Reading a nanobody's interface with a Dictyobacter DUF4351 protein

A lone tryptophan lies at one end of a mostly helical site on our target, the DUF4351 domain-containing protein from Dictyobacter (the sequence may be a single domain of it).

The target is: MPDNNYDELRNTWIYQEIQQHIQTQLQQQDREKQYQALYIIVQARFPRLLALVEQKATTTHNARQLQTLVIHVASARTEKEARRQLLDAASPS

The starting nanobody is: QVQLQESGGGLVQPGGSLRLSCAASGSISSIISMGWYRQPPGKQREWVATINSEGRLFYADSVKGRFAISRDNAKNTVYLQMNDLKPEDTAVYYCNAAAVNALSWGQGTQVTVSS

Predicted starting complex, target first:
């Protein structure tokens, strides 16, 4: 078996591991940006709800789910409406 | 970028008072709200009070009536007047500033309420 075939497979595997790591870091950075946006909006508009926002930091919500929350909280007209949006997403099970 | 420096913490007896200060510097024109948070020993950080750019004041239920947040725009400083302090108020107090695309936190100042 030529050593070049094993080296190529190992290099391909290493390349794929690096690409996966970069993609994971980019997704984590995007999630953090959305979480920060949610935090900023809640602190400015409905700061009594910050405990619920911090519970989101302990869940495995992705960037898309957090962006949806940002839109809903930014559009909420009352604290009660914003609380409902955060509780629906923060509820266990 | 906003830099925050807290001061005014210390040791105080129950029933006493302290005033915390948070001086903001840097890109302060972008700030839309400032707040106070605290982390009691062995517990998670919790929100205490907020003042937004319109001057509206918000308080956690546990401190309402005892704490007062205020702002001196000329000094870019936010204050937390803490009255009728209780042992449960013992915590590291953090200042926070929210700007359009950034959150900034101070280093924290220790408040200890003990007899």
């Amino acid at each position: 078996m030529p050593d070049n075939n094993y080296d190529e497979l190992r290099n391909t595997w290493i390349y794929q591991e690096i690409q996966q790591h970069i993609q994971t870091q980019l997704q984590q950075q995007d999630r953090e940006k959305q979480y920060q946006a949610l935090y900023i909006i809640v602190q400015a508009r409905f700061p009594r709800l910050l405990a619920l926002v911090e519970q989101k930091a302990t869940t495995t919500h992705n960037a898309r789910q957090l962006q949806t929350l940002v839109i809903h909280v930014a559009s909420a007209r009352t604290e009660k409406e914003a609380r409902r949006q955060l509780l629906d997403a923060a509820s266990p099970s | 970028q906003v830099q925050l420096q807290e001061s005014g913490g210390g040791l105080v007896q129950p029933g006493g008072s302290l005033r915390l200060s948070c001086a903001a510097s840097g890109s302060i024109s972008s700030i839309i709200s400032m707040g106070w948070y605290r982390q009691p020993p062995g517990k998670q950080r919790e929100w205490v009070a907020t003042i937004n750019s319109e001057g509206r004041l918000f308080y956690a239920d546990s401190v309402k009536g005892r704490f007062a947040i205020s702002r001196d725009n000329a000094k870019n400083t936010v204050y937390l007047q803490m009255n009728d302090l209780k042992p449960e108020d013992t915590a590291v107090y953090y200042c926070n500033a929210a700007a359009v695309n950034a959150l900034s936190w101070g280093q924290g100042t220790q408040v200890t309420v003990s007899s």

Numbering runs sequentially along each chain, not by an antibody scheme, and every swap is in the binder. All structures and binding outcomes here are computed, and none is measured. The baseline is the best design so far, initially the starting nanobody, which has no dependable placement on the target.

Does T50->E + N101->S, in CDR2 and CDR3, improve or worsen predicted binding? Neither original residue has a known partner. It worsens it. The variant cannot be placed reliably either, so contacts offer no explanation.

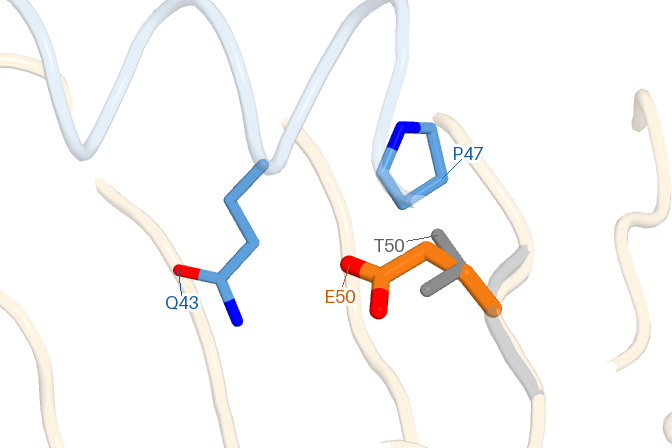
T50->E near target Q43 and P47, with the old side chain gray, the new one orange and target residues blue. These views use one predicted model apiece and draw its polar contacts as dashes; a bond that most other predictions lack is treated as absent in the text.

Determine whether predicted binding rises after S33->T + L103->Y, which enlarges a CDR1 and a CDR3 residue, both without established contacts. No, it falls. The position on the target remains uncertain, and so does the cause.

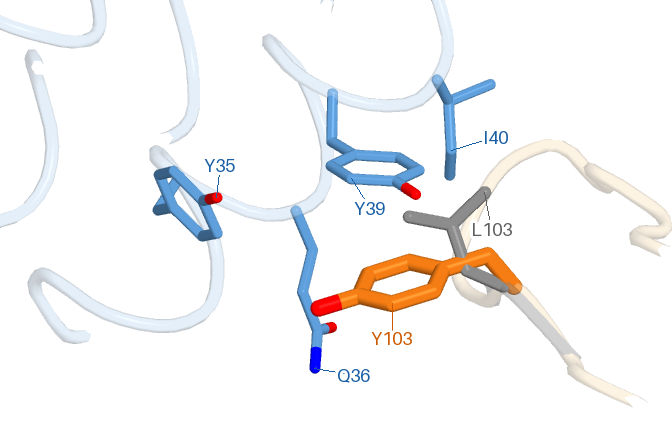
L103->Y with target Y35, Q36, Y39 and I40.

Compare F58->Y + A98->V, in CDR2 and CDR3, with the baseline, where neither residue has a trustworthy contact: which is expected to bind more tightly? The baseline. The added hydroxyl and branching yield no credible complex to interpret.

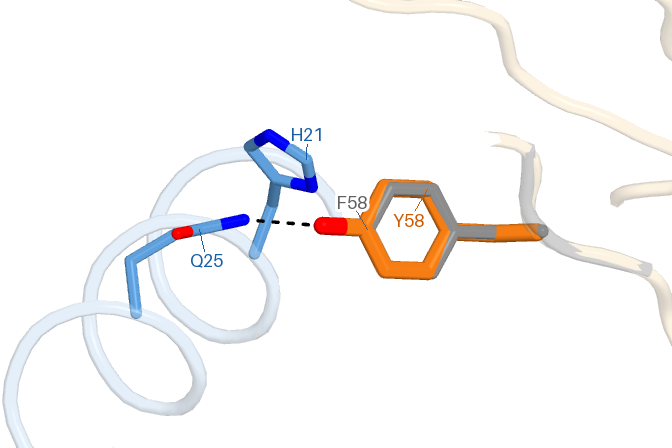
F58->Y with target H21 and Q25.

Is predicted binding diminished by A99->T + A102->S, which gives hydroxyls to two CDR3 alanines of unknown contacts? No, it is enhanced, and this design becomes the baseline. A credible complex appears, with T99 grazing target I40 and S102 grazing target Q36 and I40. Such light contacts explain little. The swaps may favor a suitable loop shape, but neither can be credited alone.

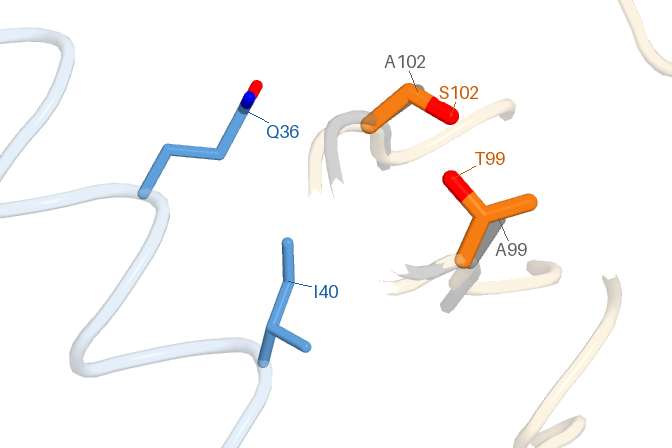
A99->T + A102->S with target Q36 and I40.

Does predicted binding survive A98->I + N101->Y intact? In CDR3, A98 rests against target I40, and the backbone of N101 hydrogen-bonds to target Q36. No, it weakens, and the placement becomes unreliable. Isoleucine may crowd a spot that alanine fits, or tyrosine may disturb the loop.

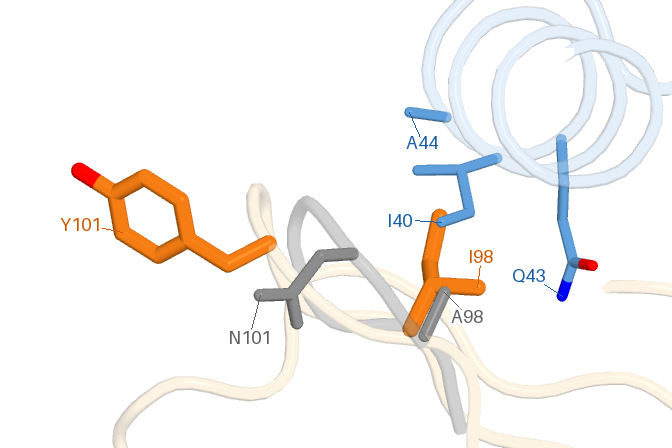
A98->I + N101->Y with target I40, Q43 and A44.

Is my colleague right that N96->H + L103->V should bind more poorly than the baseline? In CDR3, N96 hydrogen-bonds to target Q43, while L103 lies against target Q36, Y39 and I40. Yes, far more poorly in the prediction, with no convincing complex. Histidine may miss the amide's bonding geometry, and the shorter valine may not span leucine's patch.

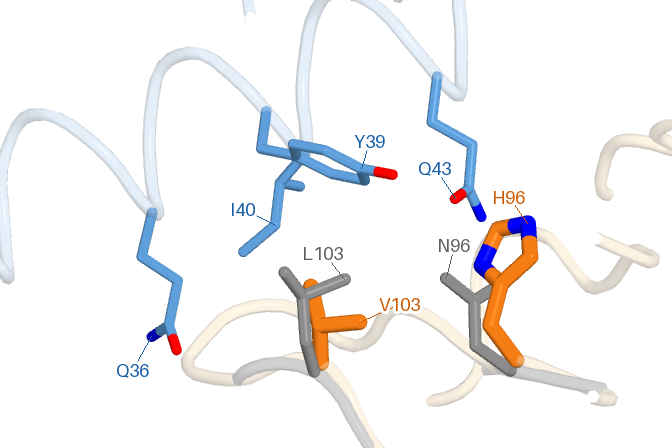
N96->H + L103->V with target Q36, Y39, I40 and Q43.

Does M34->L + L103->R improve or worsen predicted binding? M34, in CDR1, only brushes target Q43, and L103 covers target Q36, Y39 and I40. It worsens it, leaving the docking uncertain. A charge plausibly suits that largely nonpolar patch poorly, though the change at the usually inward-facing position 34 could also matter.

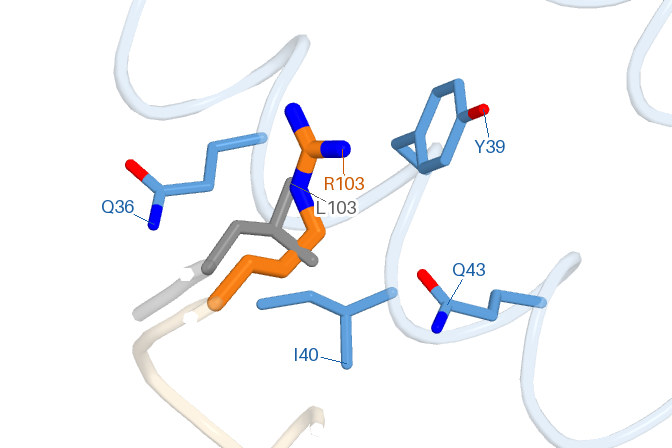
L103->R with target Q36, Y39, I40 and Q43.

Determine whether predicted binding rises after V100->W, at a CDR3 valine that just skims target I40. Yes, it rises greatly, giving a new baseline. W100 settles against target I18 and H21. This single swap earns the credit, probably because the broad indole buries a helical surface beyond valine's reach.

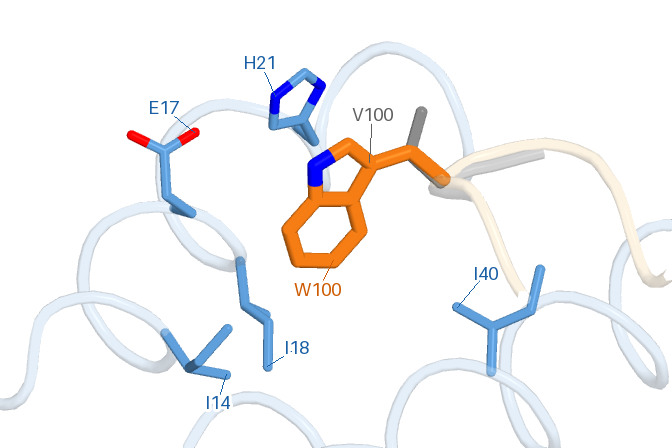
V100->W with target I14, E17, I18, H21 and I40.

Compare W100->M + S102->H with the baseline: which is expected to bind more tightly? W100 leans on target I18 and H21, and S102 lightly meets target Q36 and I40. The baseline, by a wide margin. H102 keeps serine's faint contacts, but M100 only skims target I40, as valine did. Losing the aromatic packing is the likely cause, although histidine is not cleared.

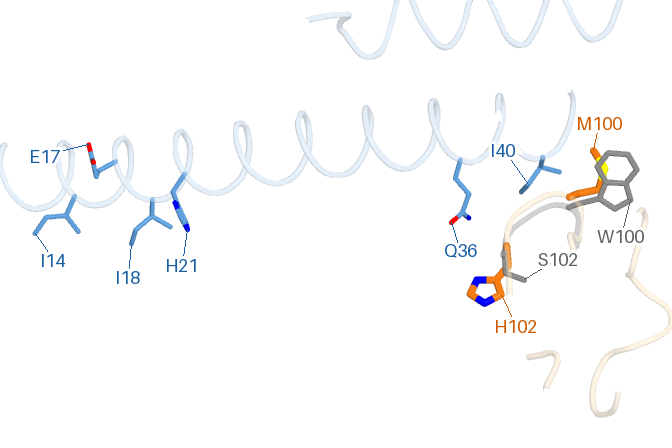
W100->M + S102->H with target I14, E17, I18, H21, Q36 and I40.

Is predicted binding diminished by N96->E + S102->A? N96 holds its hydrogen bond to target Q43, and S102 sits at the fringe of target Q36 and I40. Yes, severely, and no reliable arrangement remains. Either the new charge or the lost hydroxyl could be responsible.

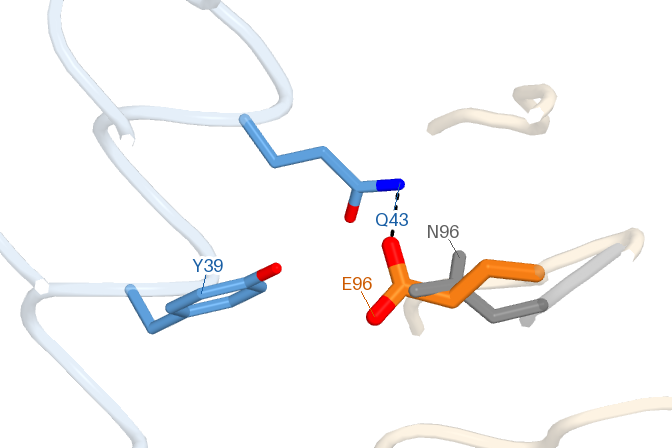
N96->E with target Y39 and Q43.

Does predicted binding survive N96->E alone, changing that partner of target Q43 while keeping S102? No, it weakens sharply, again without a credible complex, so this swap suffices for a large loss. Glutamate is longer, charged and unable to donate a hydrogen bond. Since histidine also appears in a losing design, the position probably favors asparagine's particular size and geometry.

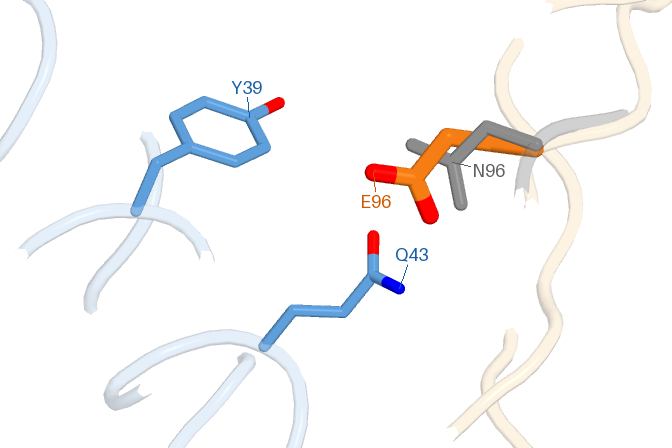
N96->E on its own, with target Y39 and Q43.

Is my colleague right to expect poorer binding from S33->Y + Y59->S? In CDR1, S33 hydrogen-bonds to target Q43 and nestles against target A44, while Y59 in CDR2 hardly reaches target R48. Yes, predicted binding is much poorer and the placement doubtful. Tyrosine may be too large for serine's close fit, though removing the ring at 59 may contribute.

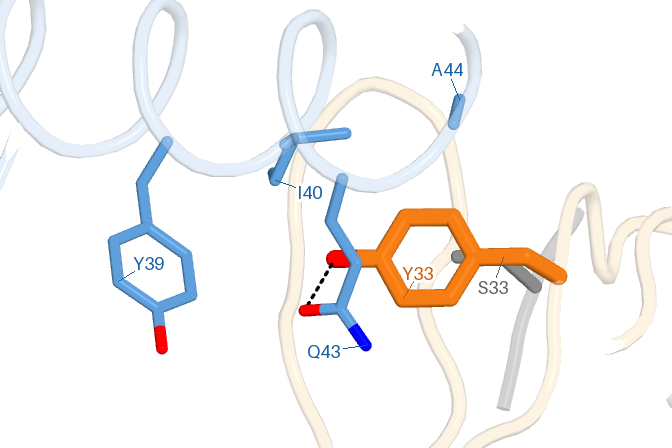
S33->Y with target Y39, I40, Q43 and A44.

Does I32->P + S102->F improve or worsen predicted binding? I32, in CDR1, makes glancing contact with target I14, I40 and A44, as S102 does with target Q36 and I40. It worsens it greatly, and the complex loses definition. Proline may distort CDR1, or phenylalanine may crowd CDR3. Light contact does not guarantee freedom to change.

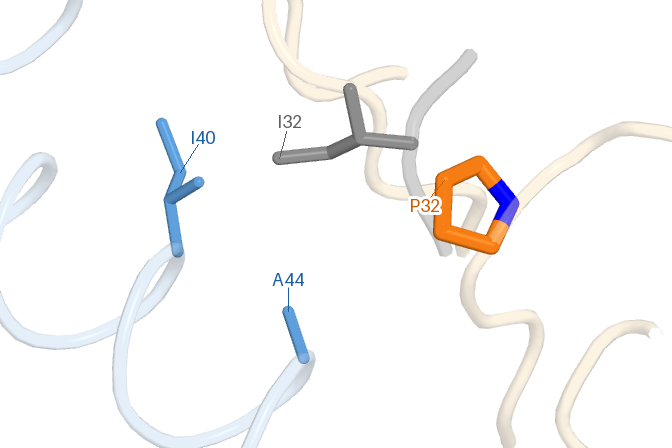
I32->P with target I40 and A44.

Determine whether predicted binding rises after G35->A + F58->M. G35, in CDR1, scarcely meets target Q43, and F58, in CDR2, sits against target P47. Yes, it rises, and both swaps join the baseline. A35 now presses against target Q43, and M58 keeps the contact with target P47. Binder T50 also gains a hydrogen bond to the target Q43 backbone, and binder N52 gains contact with target I14. A gap-filling methyl and a more flexible side chain may together allow closer seating, but their shares are unknown.

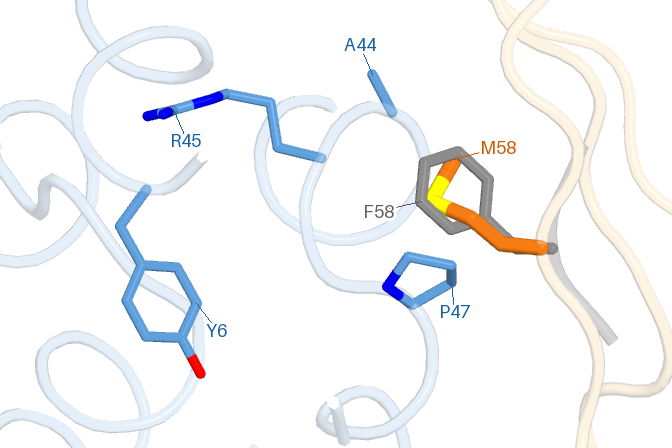
F58->M with target Y6, A44, R45 and P47.

Compare E54->L + L103->G with the baseline: which is expected to bind more tightly? Binder E54, in CDR2, lies along target T12, W13 and I14, hydrogen-bonding to T12 and to the backbone of the other two. L103 covers target Q36, Y39 and I40. The baseline, by far; the variant has no dependable placement. Leucine's side chain cannot accept those bonds, and glycine has none to cover the patch, so either loss could be costly.

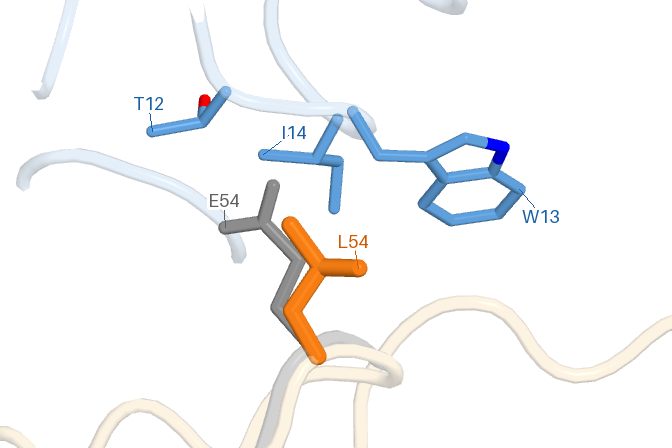
E54->L with target T12, W13 and I14.

Is predicted binding diminished by A35->Y + Y59->R? A35 fits against target Q43, and Y59 is at the edge of target R48. Yes, heavily, with the docking again uncertain. Tyrosine probably overfills a space suited to a methyl, and arginine may be repelled by target R48. The pair cannot separate these explanations.

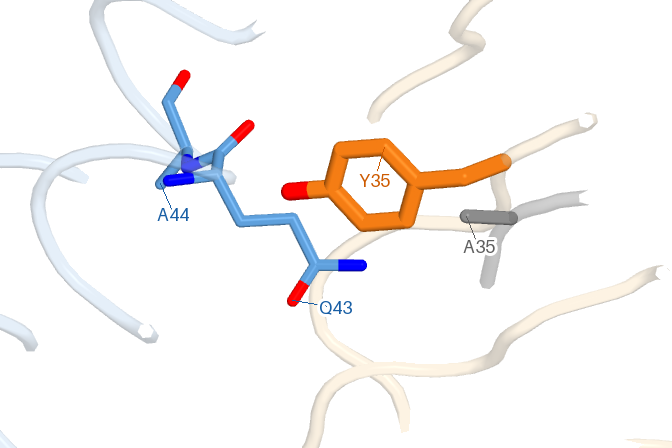
A35->Y with target Q43 and A44.

The best design overall carries G35->A + F58->M + A99->T + V100->W + A102->S. It is predicted to bind far better than the start, with moderate confidence in its interface.

Its sequence is: QVQLQESGGGLVQPGGSLRLSCAASGSISSIISMAWYRQPPGKQREWVATINSEGRLMYADSVKGRFAISRDNAKNTVYLQMNDLKPEDTAVYYCNAATWNSLSWGQGTQVTVSS

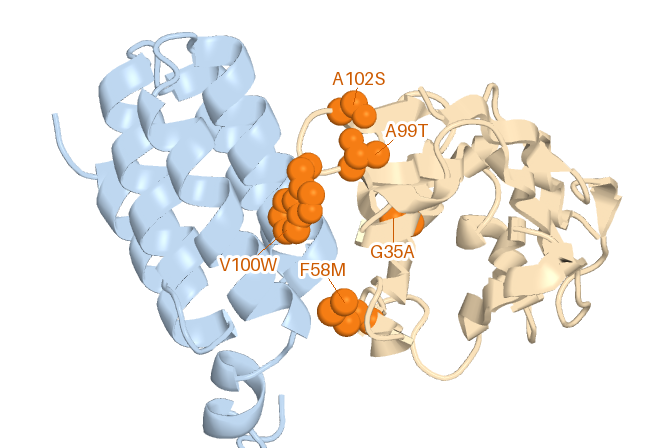
The final complex, with the target pale blue, the binder pale orange and side chains that differ from the start as orange spheres.

The predictions favor a large aromatic at binder position 100, where tryptophan covers target E17, I18 and H21 and, in the final model, hydrogen-bonds to E17. Around target Q43 they favor compact neutral residues: binder S33, T50 and N96 for hydrogen bonds and A35 for close packing. Framework Y37 adds hydrogen bonds to target Y39 and Q43.

Nonpolar side chains carry much of the rest, with binder I32, A98 and L103 against target I40, and binder W47 and M58 against target P47. Binder E54 supplies an acceptor for the backbone at target W13 and I14, and binder R45 forms a salt bridge with the target's own E54. T99 and S102 are worth keeping together.

The clearest thing to avoid is glutamate at binder position 96. Paired swaps also argue, less decisively, against bulk at 33, 35, 98 or 102, proline at 32, loss of the carboxylate at 54, and replacement of W100 or L103. Positive charge near target R48, which binder K64 already approaches, also calls for caution.